The binder covered a largely helical face of a carrier domain-containing protein from Streptomycetaceae. Methionines, leucines and a valine made much of this surface hydrophobic, with a few polar and charged side chains and a short loop alongside.

Target sequence: MNPTEPATETATEPTTETPAGLFGLVRETIADVLGTTPDVIVASTDLRAEYGIDSLEMMSIGALLERALGVQISVEDLMRADTVGEAVTLLAERRAGRS

The starting design was a 94-residue minibinder: SRHMRMLRKFLNELRGLKKTFVKRLRRLKALYSKVPPGSRKGRKLKKEIRITKEAIRFTRRIMKSLREMLGLVGSGEAKEDLKAEAEDEELLNN

Structure prediction before any mutation:
Amino acid sequence: MNPTEPATETATEPTTETPAGLFGLVRETIADVLGTTPDVIVASTDLRAEYGIDSLEMMSIGALLERALGVQISVEDLMRADTVGEAVTLLAERRAGRS
Amino acid sequence: SRHMRMLRKFLNELRGLKKTFVKRLRRLKALYSKVPPGSRKGRKLKKEIRITKEAIRFTRRIMKSLREMLGLVGSGEAKEDLKAEAEDEELLNN
């Protein structure tokens, strides 16, 4: 009888701290602008739908993130990201030097 | 197209938003001029001024990209945007 090896372990994903650190920065920035705590901001959070943020808050968040990360946020990034998780993914791509 | 209409709507929103940021910047500067610069309130106002200036510059850059995508460079619409920016330049660089 051959032993069955576990093949479902995903150990490499927990070792990537850059995506986790980026998510943390985005959460803190959003929480600071909205006057709340980072723990209520999760990847599925849709700021417009859930917090009713206006364009002033959105552009303030964008400007702060652009400065903190040293990236350029495009028109398309602003129009496409509905959730915090989508925003983090786009910012990660910008920081890696791709559009 | 639907995409171009969305871009145009966004540009119009940003025009209004930029005016709101500029009004906020004027108010913050007026308040700052009335408090000791080293005070807690003075330091808070200075930070808010810096953030507001950055938001205006970011908004201008996004508006420029939108005008380029919409084919508006050199148009009367774009000239009005640039005139407004020129009028605010002293406020931004002060």
């Amino acid at each position: 009888m051959n032993p069955t090896e576990p093949a479902t372990e995903t150990a490499t994903e927990p070792t990537t701290e850059t995506p986790a650190g980026l998510f943390g920065l985005v959460r803190e920035t959003i929480a600071d602008v909205l006057g709340t705590t980072p723990d209520v901001i999760v990847a599925s959070t849709d700021l417009r739908a859930e917090y009713g943020i206006d364009s002033l808050e959105m552009m303030s968040i964008g400007a702060l993130l652009e400065r903190a990360l040293g990236v350029q946020i495009s028109v398309e990034d602003l129009m496409r990201a509905d959730t915090v998780g989508e925003a983090v993914t786009l910012l990660a791509e910008r920081r890696a030097g791709r559009s | 197209s639907r995409h171009m209409r969305m871009l145009r709507k966004f540009l119009n929103e940003l025009r209004g938003l930029k005016k709101t940021f500029v009004k906020r910047l004027r108010r913050l500067k007026a308040l700052y001029s009335k408090v000791p610069p080293g005070s807690r309130k003075g330091r808070k106002l200075k930070k808010e001024i810096r953030i507001t200036k950055e938001a205006i510059r970011f908004t201008r850059r996004i508006m420029k990209s939108l005008r380029e995508m919409l084919g508006l460079v050199g148009s009367g619409e774009a000239k009005e945007d640039l005139k407004a920016e020129a009028e605010d330049e002293e406020l931004l660089n002060n």

Its first helix lay against target S55, L56 and M59 and reached V75, L78 and M79. Its second shared some of those residues and also covered target G62 to L64, E66, R67 and the loop at Q72 and I73. Every structure and outcome here was computed, with no binding measurement behind it. Each candidate was made from, and compared with, the best design so far, called the incumbent. All substitutions were in the binder.

## Candidate 1

The predicted interface of R24H+F58L was worse than that of the starting design. On helix 2, F58 had spanned target M59, G62, A63, E66, I73 and L78, whereas leucine reached only the first three. On helix 1, R24 had merely grazed target L56, and histidine made no lasting contact. Losing the broad ring was the likelier cause, though neither substitution was tested alone.

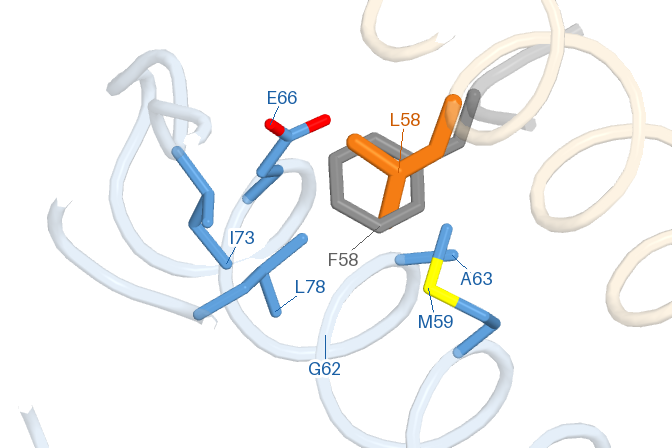
F58L beside target M59, G62, A63, E66, I73 and L78, with the old side chain gray, the new one orange and target residues blue. The close-ups each come from a single predicted structure, whose polar contacts are dashed; only those that persist from model to model count as bonds in the text.

## Candidate 2

The L7W+F21Y change seemed to hurt predicted binding. On helix 1, L7 had rested against target M79, while tryptophan only brushed V75. Y21 kept the phenylalanine's contacts with target L56 and M59 and added a hydrogen bond to the L56 backbone, so an extra hydrogen bond did not guarantee a better design.

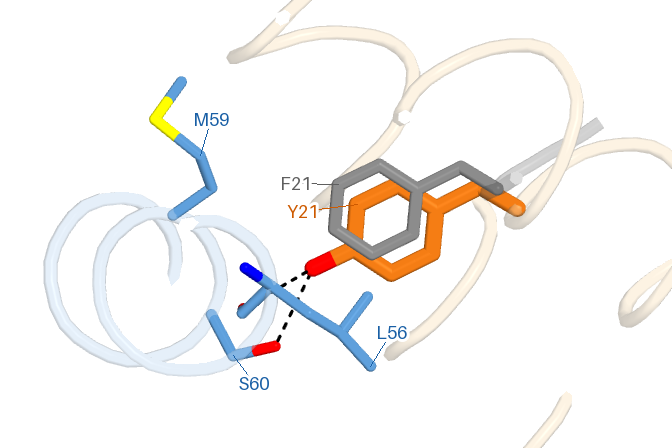
F21Y with target L56, M59 and S60.

## Candidate 3

For L7V+R61K, the prediction was a decrease in binding. The shorter V7 scarcely reached target M79. On helix 2, K61 preserved the arginine's salt bridge to target E66 and hydrogen bond to the I73 backbone, and hydrogen-bonded to Q72. Binder I62 traded target M59 for V75, while binder M69 lost V75. Looser hydrophobic packing may have been responsible.

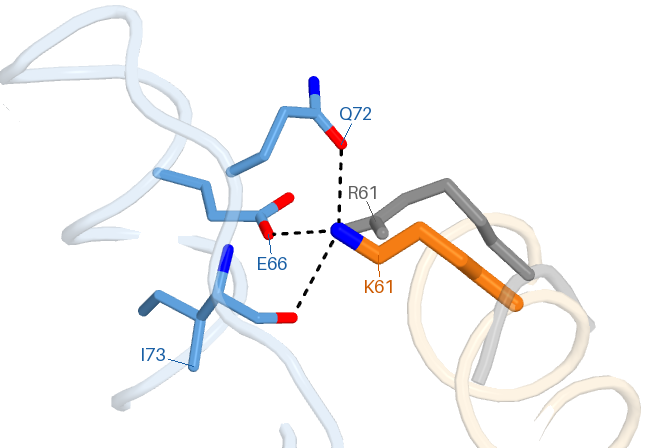
R61K with target E66, Q72 and I73.

## Candidate 4

Versus the incumbent, L7H was predicted to bind about equally well. Histidine lay against target M79 as leucine had, suggesting that this contact tolerated some polarity. The starting design stayed in place.

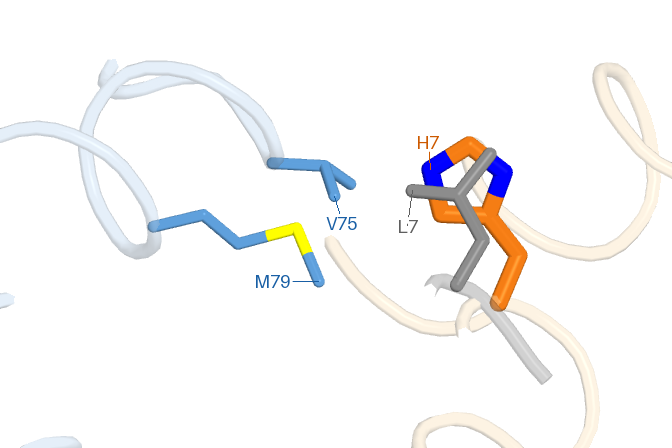
L7H with target V75 and M79.

## Candidate 5

The modelled interface of L66R was far worse than the incumbent's. L66, on helix 2, had touched target V75. The candidate could not be placed reliably on the target, so its contacts were unknown, but a long, charged side chain was plausibly a poor partner for valine.

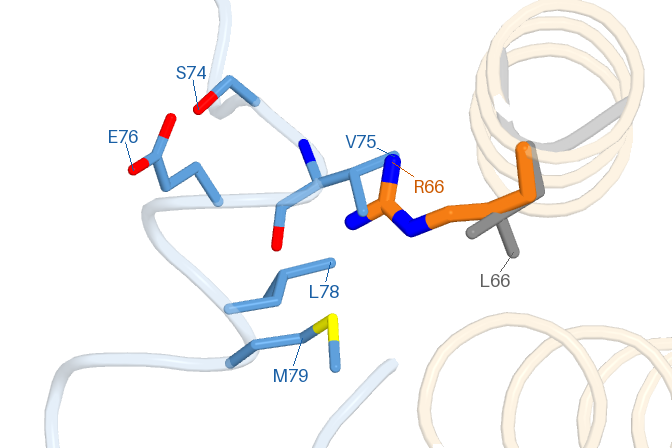
L66R laid onto the earlier design's pose, near target S74, V75, E76, L78 and M79.

## Candidate 6

The L17V change appeared to help predicted binding greatly, and this candidate became the incumbent. Valine met the same target residues as leucine: S55, L56 and M59. The gains came elsewhere on helix 1, where binder F10, E13 and T20 picked up target M58, S55 and L56, respectively. A shorter side chain may have let the helix settle closer.

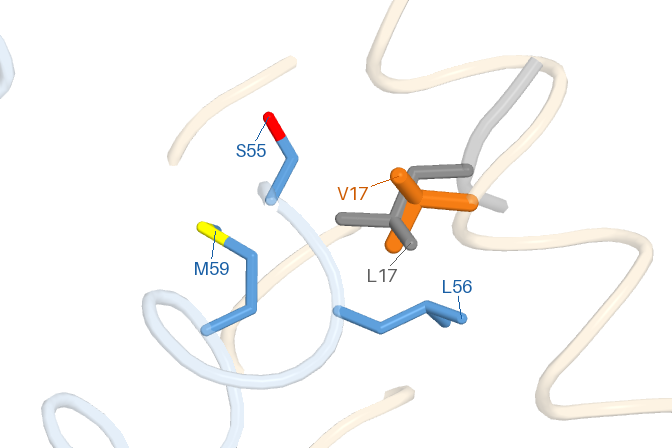
L17V with target S55, L56 and M59.

## Candidate 7

For V17Y+T20S, the computed result was a large decrease in binding. Tyrosine retained target S55 but lost L56 and M59, serine gave up the threonine's contact with L56, and binder E13 came away from S55. This fitted the idea that bulk at position 17 held the helix off, although the missing methyl group at position 20 could also have mattered.

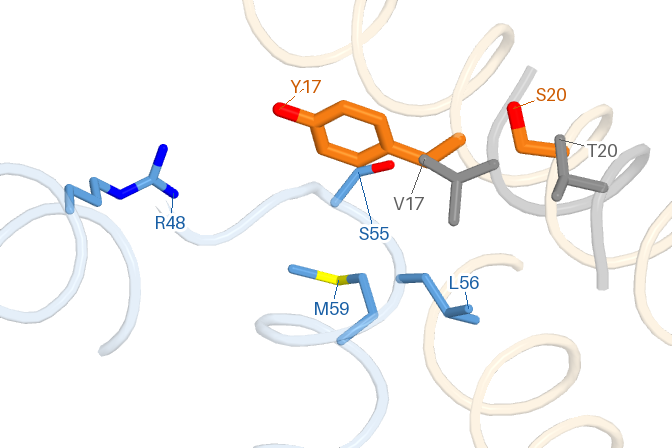
V17Y+T20S with target R48, S55, L56 and M59.

## Candidate 8

Compared with the incumbent, I62E was expected to bind far worse. On helix 2, isoleucine had nestled against target M59 and L78. Glutamate instead touched target V75 and hydrogen-bonded to its backbone, while binder L7 lost target M79 and binder F10 lost target M58 and L78. Placing a charge among hydrophobic residues probably cost more than the new bond repaid.

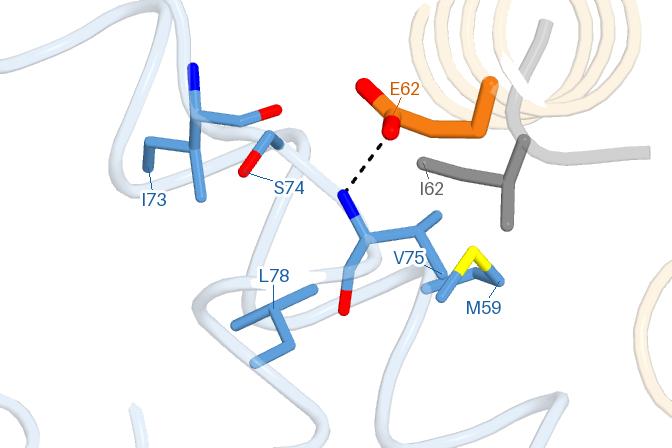
I62E with target M59, I73, S74, V75 and L78.

## Candidate 9

The predicted interface of R50D+A55T was about equal to the incumbent's, and the pair was not kept. On helix 2, aspartate removed a positive charge near target R67, and threonine packed against target M59 and A63 where alanine had only grazed A63. Binder E13 and F21 lost packing against target S55 and M59, respectively, perhaps offsetting any benefit.

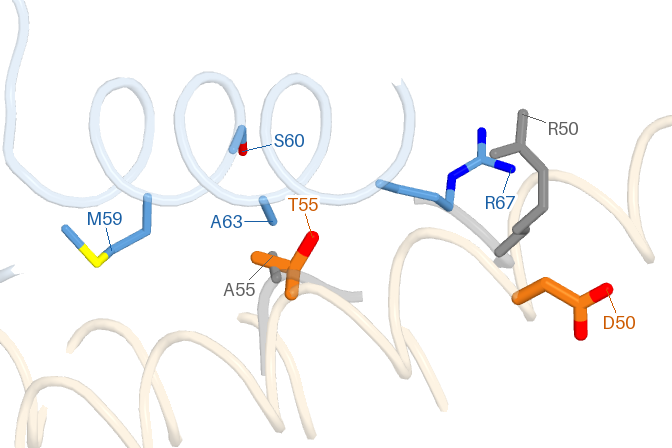
R50D+A55T with target M59, S60, A63 and R67.

## Candidate 10

The E54F change seemed to do little to predicted binding, leaving the incumbent unchanged. On helix 2, phenylalanine still leaned on target R67 but could not form the glutamate's salt bridge, and binder F10 lost target L78. The bridge was apparently dispensable, at least with a ring against the arginine.

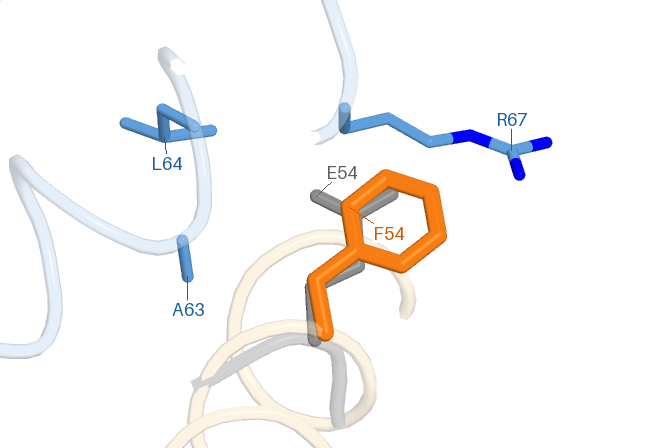
E54F with target A63, L64 and R67.

## Candidate 11

For R50D alone, essentially no change in binding was predicted, and the incumbent stood. R50 had sat close to the similarly charged target R67, which aspartate hardly touched. Any repulsion was probably weak, as it often is between flexible charges that water can screen.

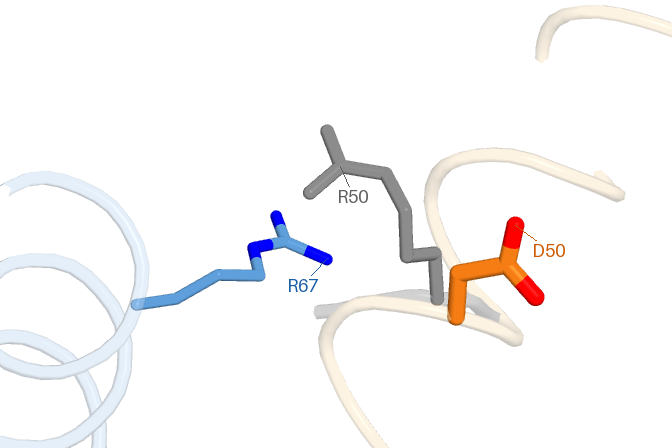
R50D with target R67.

## Candidate 12

Versus the incumbent, E54D+F58Y was predicted to bind better, and both substitutions were carried forward. D54 kept the salt bridge to target R67 without the glutamate's packing. Y58 retained the ring's contacts except target L78 and added a hydrogen bond to the I73 backbone. Binder I62 gained target V75, while binder E13 lost its packing against target S55. The tyrosine hydroxyl offered a plausible explanation, but its effect could not be separated from that of E54D.

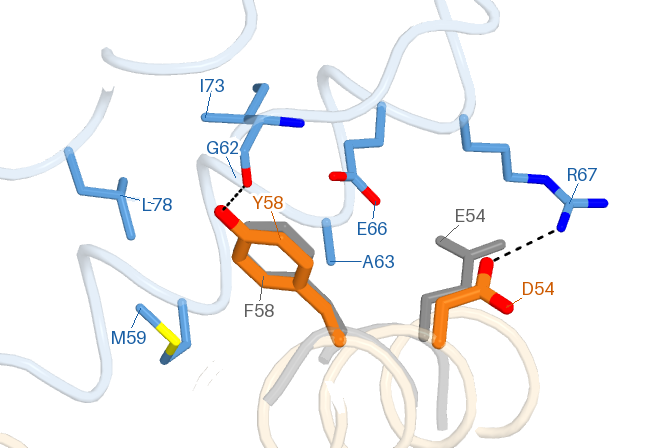
E54D+F58Y with target M59, G62, A63, E66, R67, I73 and L78.

## Candidate 13

On the new incumbent, R50D gave a modelled interface of about the same quality and was not adopted. R50 had by now been packing against target R67, and aspartate left only a glancing contact. Removing the like charge again brought no evident advantage.

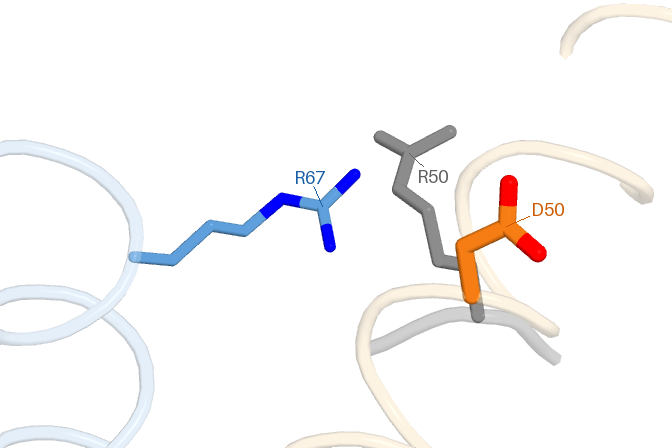
R50D beside target R67.

## Candidate 14

The R24V+Y58W change seemed to hurt predicted binding badly. Valine lost the arginine's faint contact with target L56. Tryptophan kept the tyrosine's contacts, reached target L78 and hydrogen-bonded to E66, so its own contacts did not explain the drop. However, binder R61 lost its bond to the target I73 backbone and binder I62 lost target M59, suggesting that the larger ring crowded its neighbours.

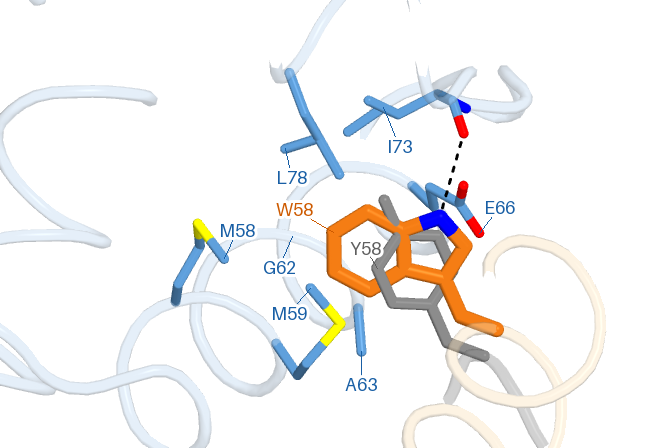
Y58W with target M58, M59, G62, A63, E66, I73 and L78.

## Candidate 15

For I62Q+M69W, the prediction was a steep fall in binding. Glutamine lost target L78 and hydrogen-bonded to the V75 backbone, much as glutamate had. Farther along helix 2, W69 met target E76 in place of V75. Binder R61 let go of target Q72 and I73, and binder F10 exchanged target M58 for V75 and M79. Polarity at position 62, bulk at position 69 or both could have caused this rearrangement.

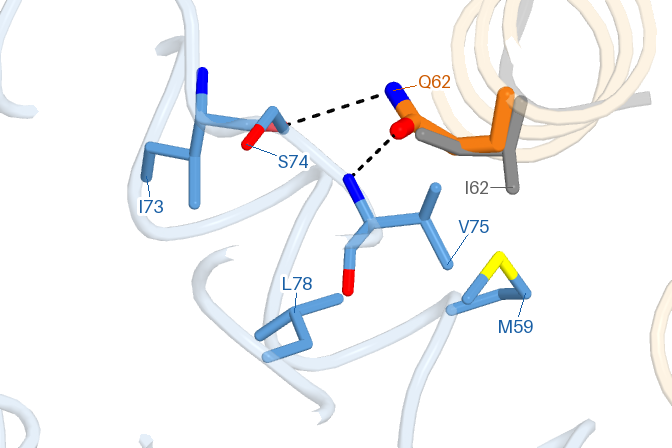
I62Q with target M59, I73, S74, V75 and L78.

## Candidate 16

Relative to the incumbent, A55W+R61N was expected to bind far worse. A55 had lightly touched target A63, and R61 had engaged target E66, Q72 and I73. No trustworthy bound arrangement emerged. Tryptophan may have been too large for the gap, or asparagine too short to replace the arginine.

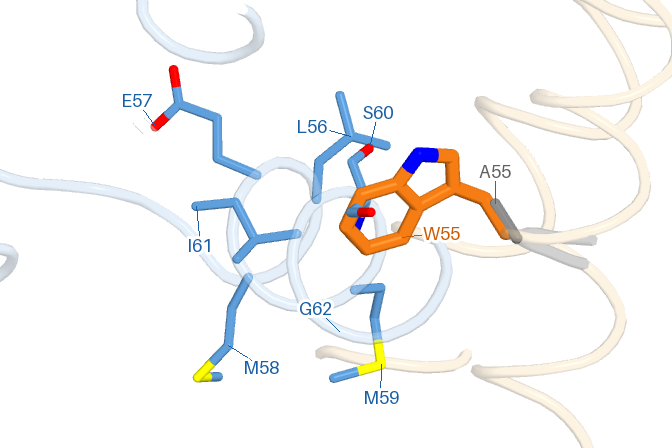
A55W laid onto the earlier design's pose, near target residues L56 through G62.

## Candidate 17

The predicted interface of R26K+I62M roughly matched that of the incumbent, which was retained. Position 26, on helix 1, had no persistent target contact with either residue. M62 kept target M59, S74 and V75 but lost L78. Since glutamate and glutamine had also lost L78, staying nonpolar probably mattered more here than that particular contact.

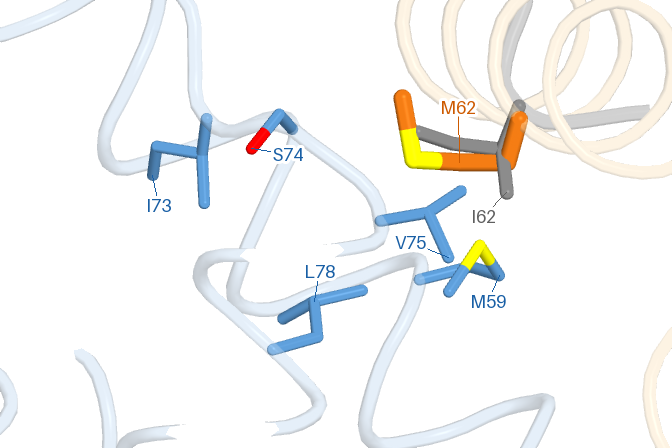
I62M with target M59, I73, S74, V75 and L78.

## What the predictions favored

The best design overall was candidate 12, carrying L17V+E54D+F58Y. Its interface was confidently modelled, and it was predicted to bind far better than the start.

Final sequence: SRHMRMLRKFLNELRGVKKTFVKRLRRLKALYSKVPPGSRKGRKLKKEIRITKDAIRYTRRIMKSLREMLGLVGSGEAKEDLKAEAEDEELLNN

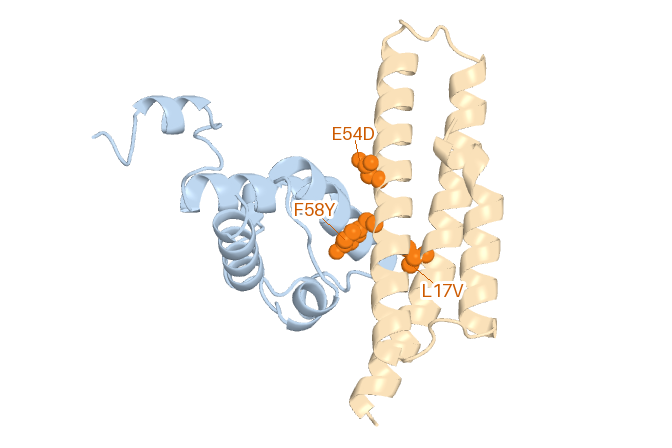
The final complex, with the target pale blue, the binder pale orange and the side chains of L17V+E54D+F58Y as orange spheres.

The predictions favored a close-fitting hydrophobic surface over target L56, M59, V75, L78 and M79. On binder helix 1, the clearest preference was a compact valine at position 17, with F10, T20 and F21 packing nearby. On helix 2, they favored isoleucine or methionine at position 62 and leucine over arginine at 66. Tyrosine at 58, tested together with D54, did best, and both it and R61 hydrogen-bonded to the target I73 backbone, with R61 also pairing with target E66.

Binder positions 50 and 54, facing target R67, were forgiving, and position 7 accepted histidine. The firmest thing to avoid was charge in the hydrophobic contacts, as with glutamate at 62 or arginine at 66. Paired substitutions argued less directly against large rings at 17, 55 and 69, glutamine at 62, a short side chain at 61, and either leucine or tryptophan at 58.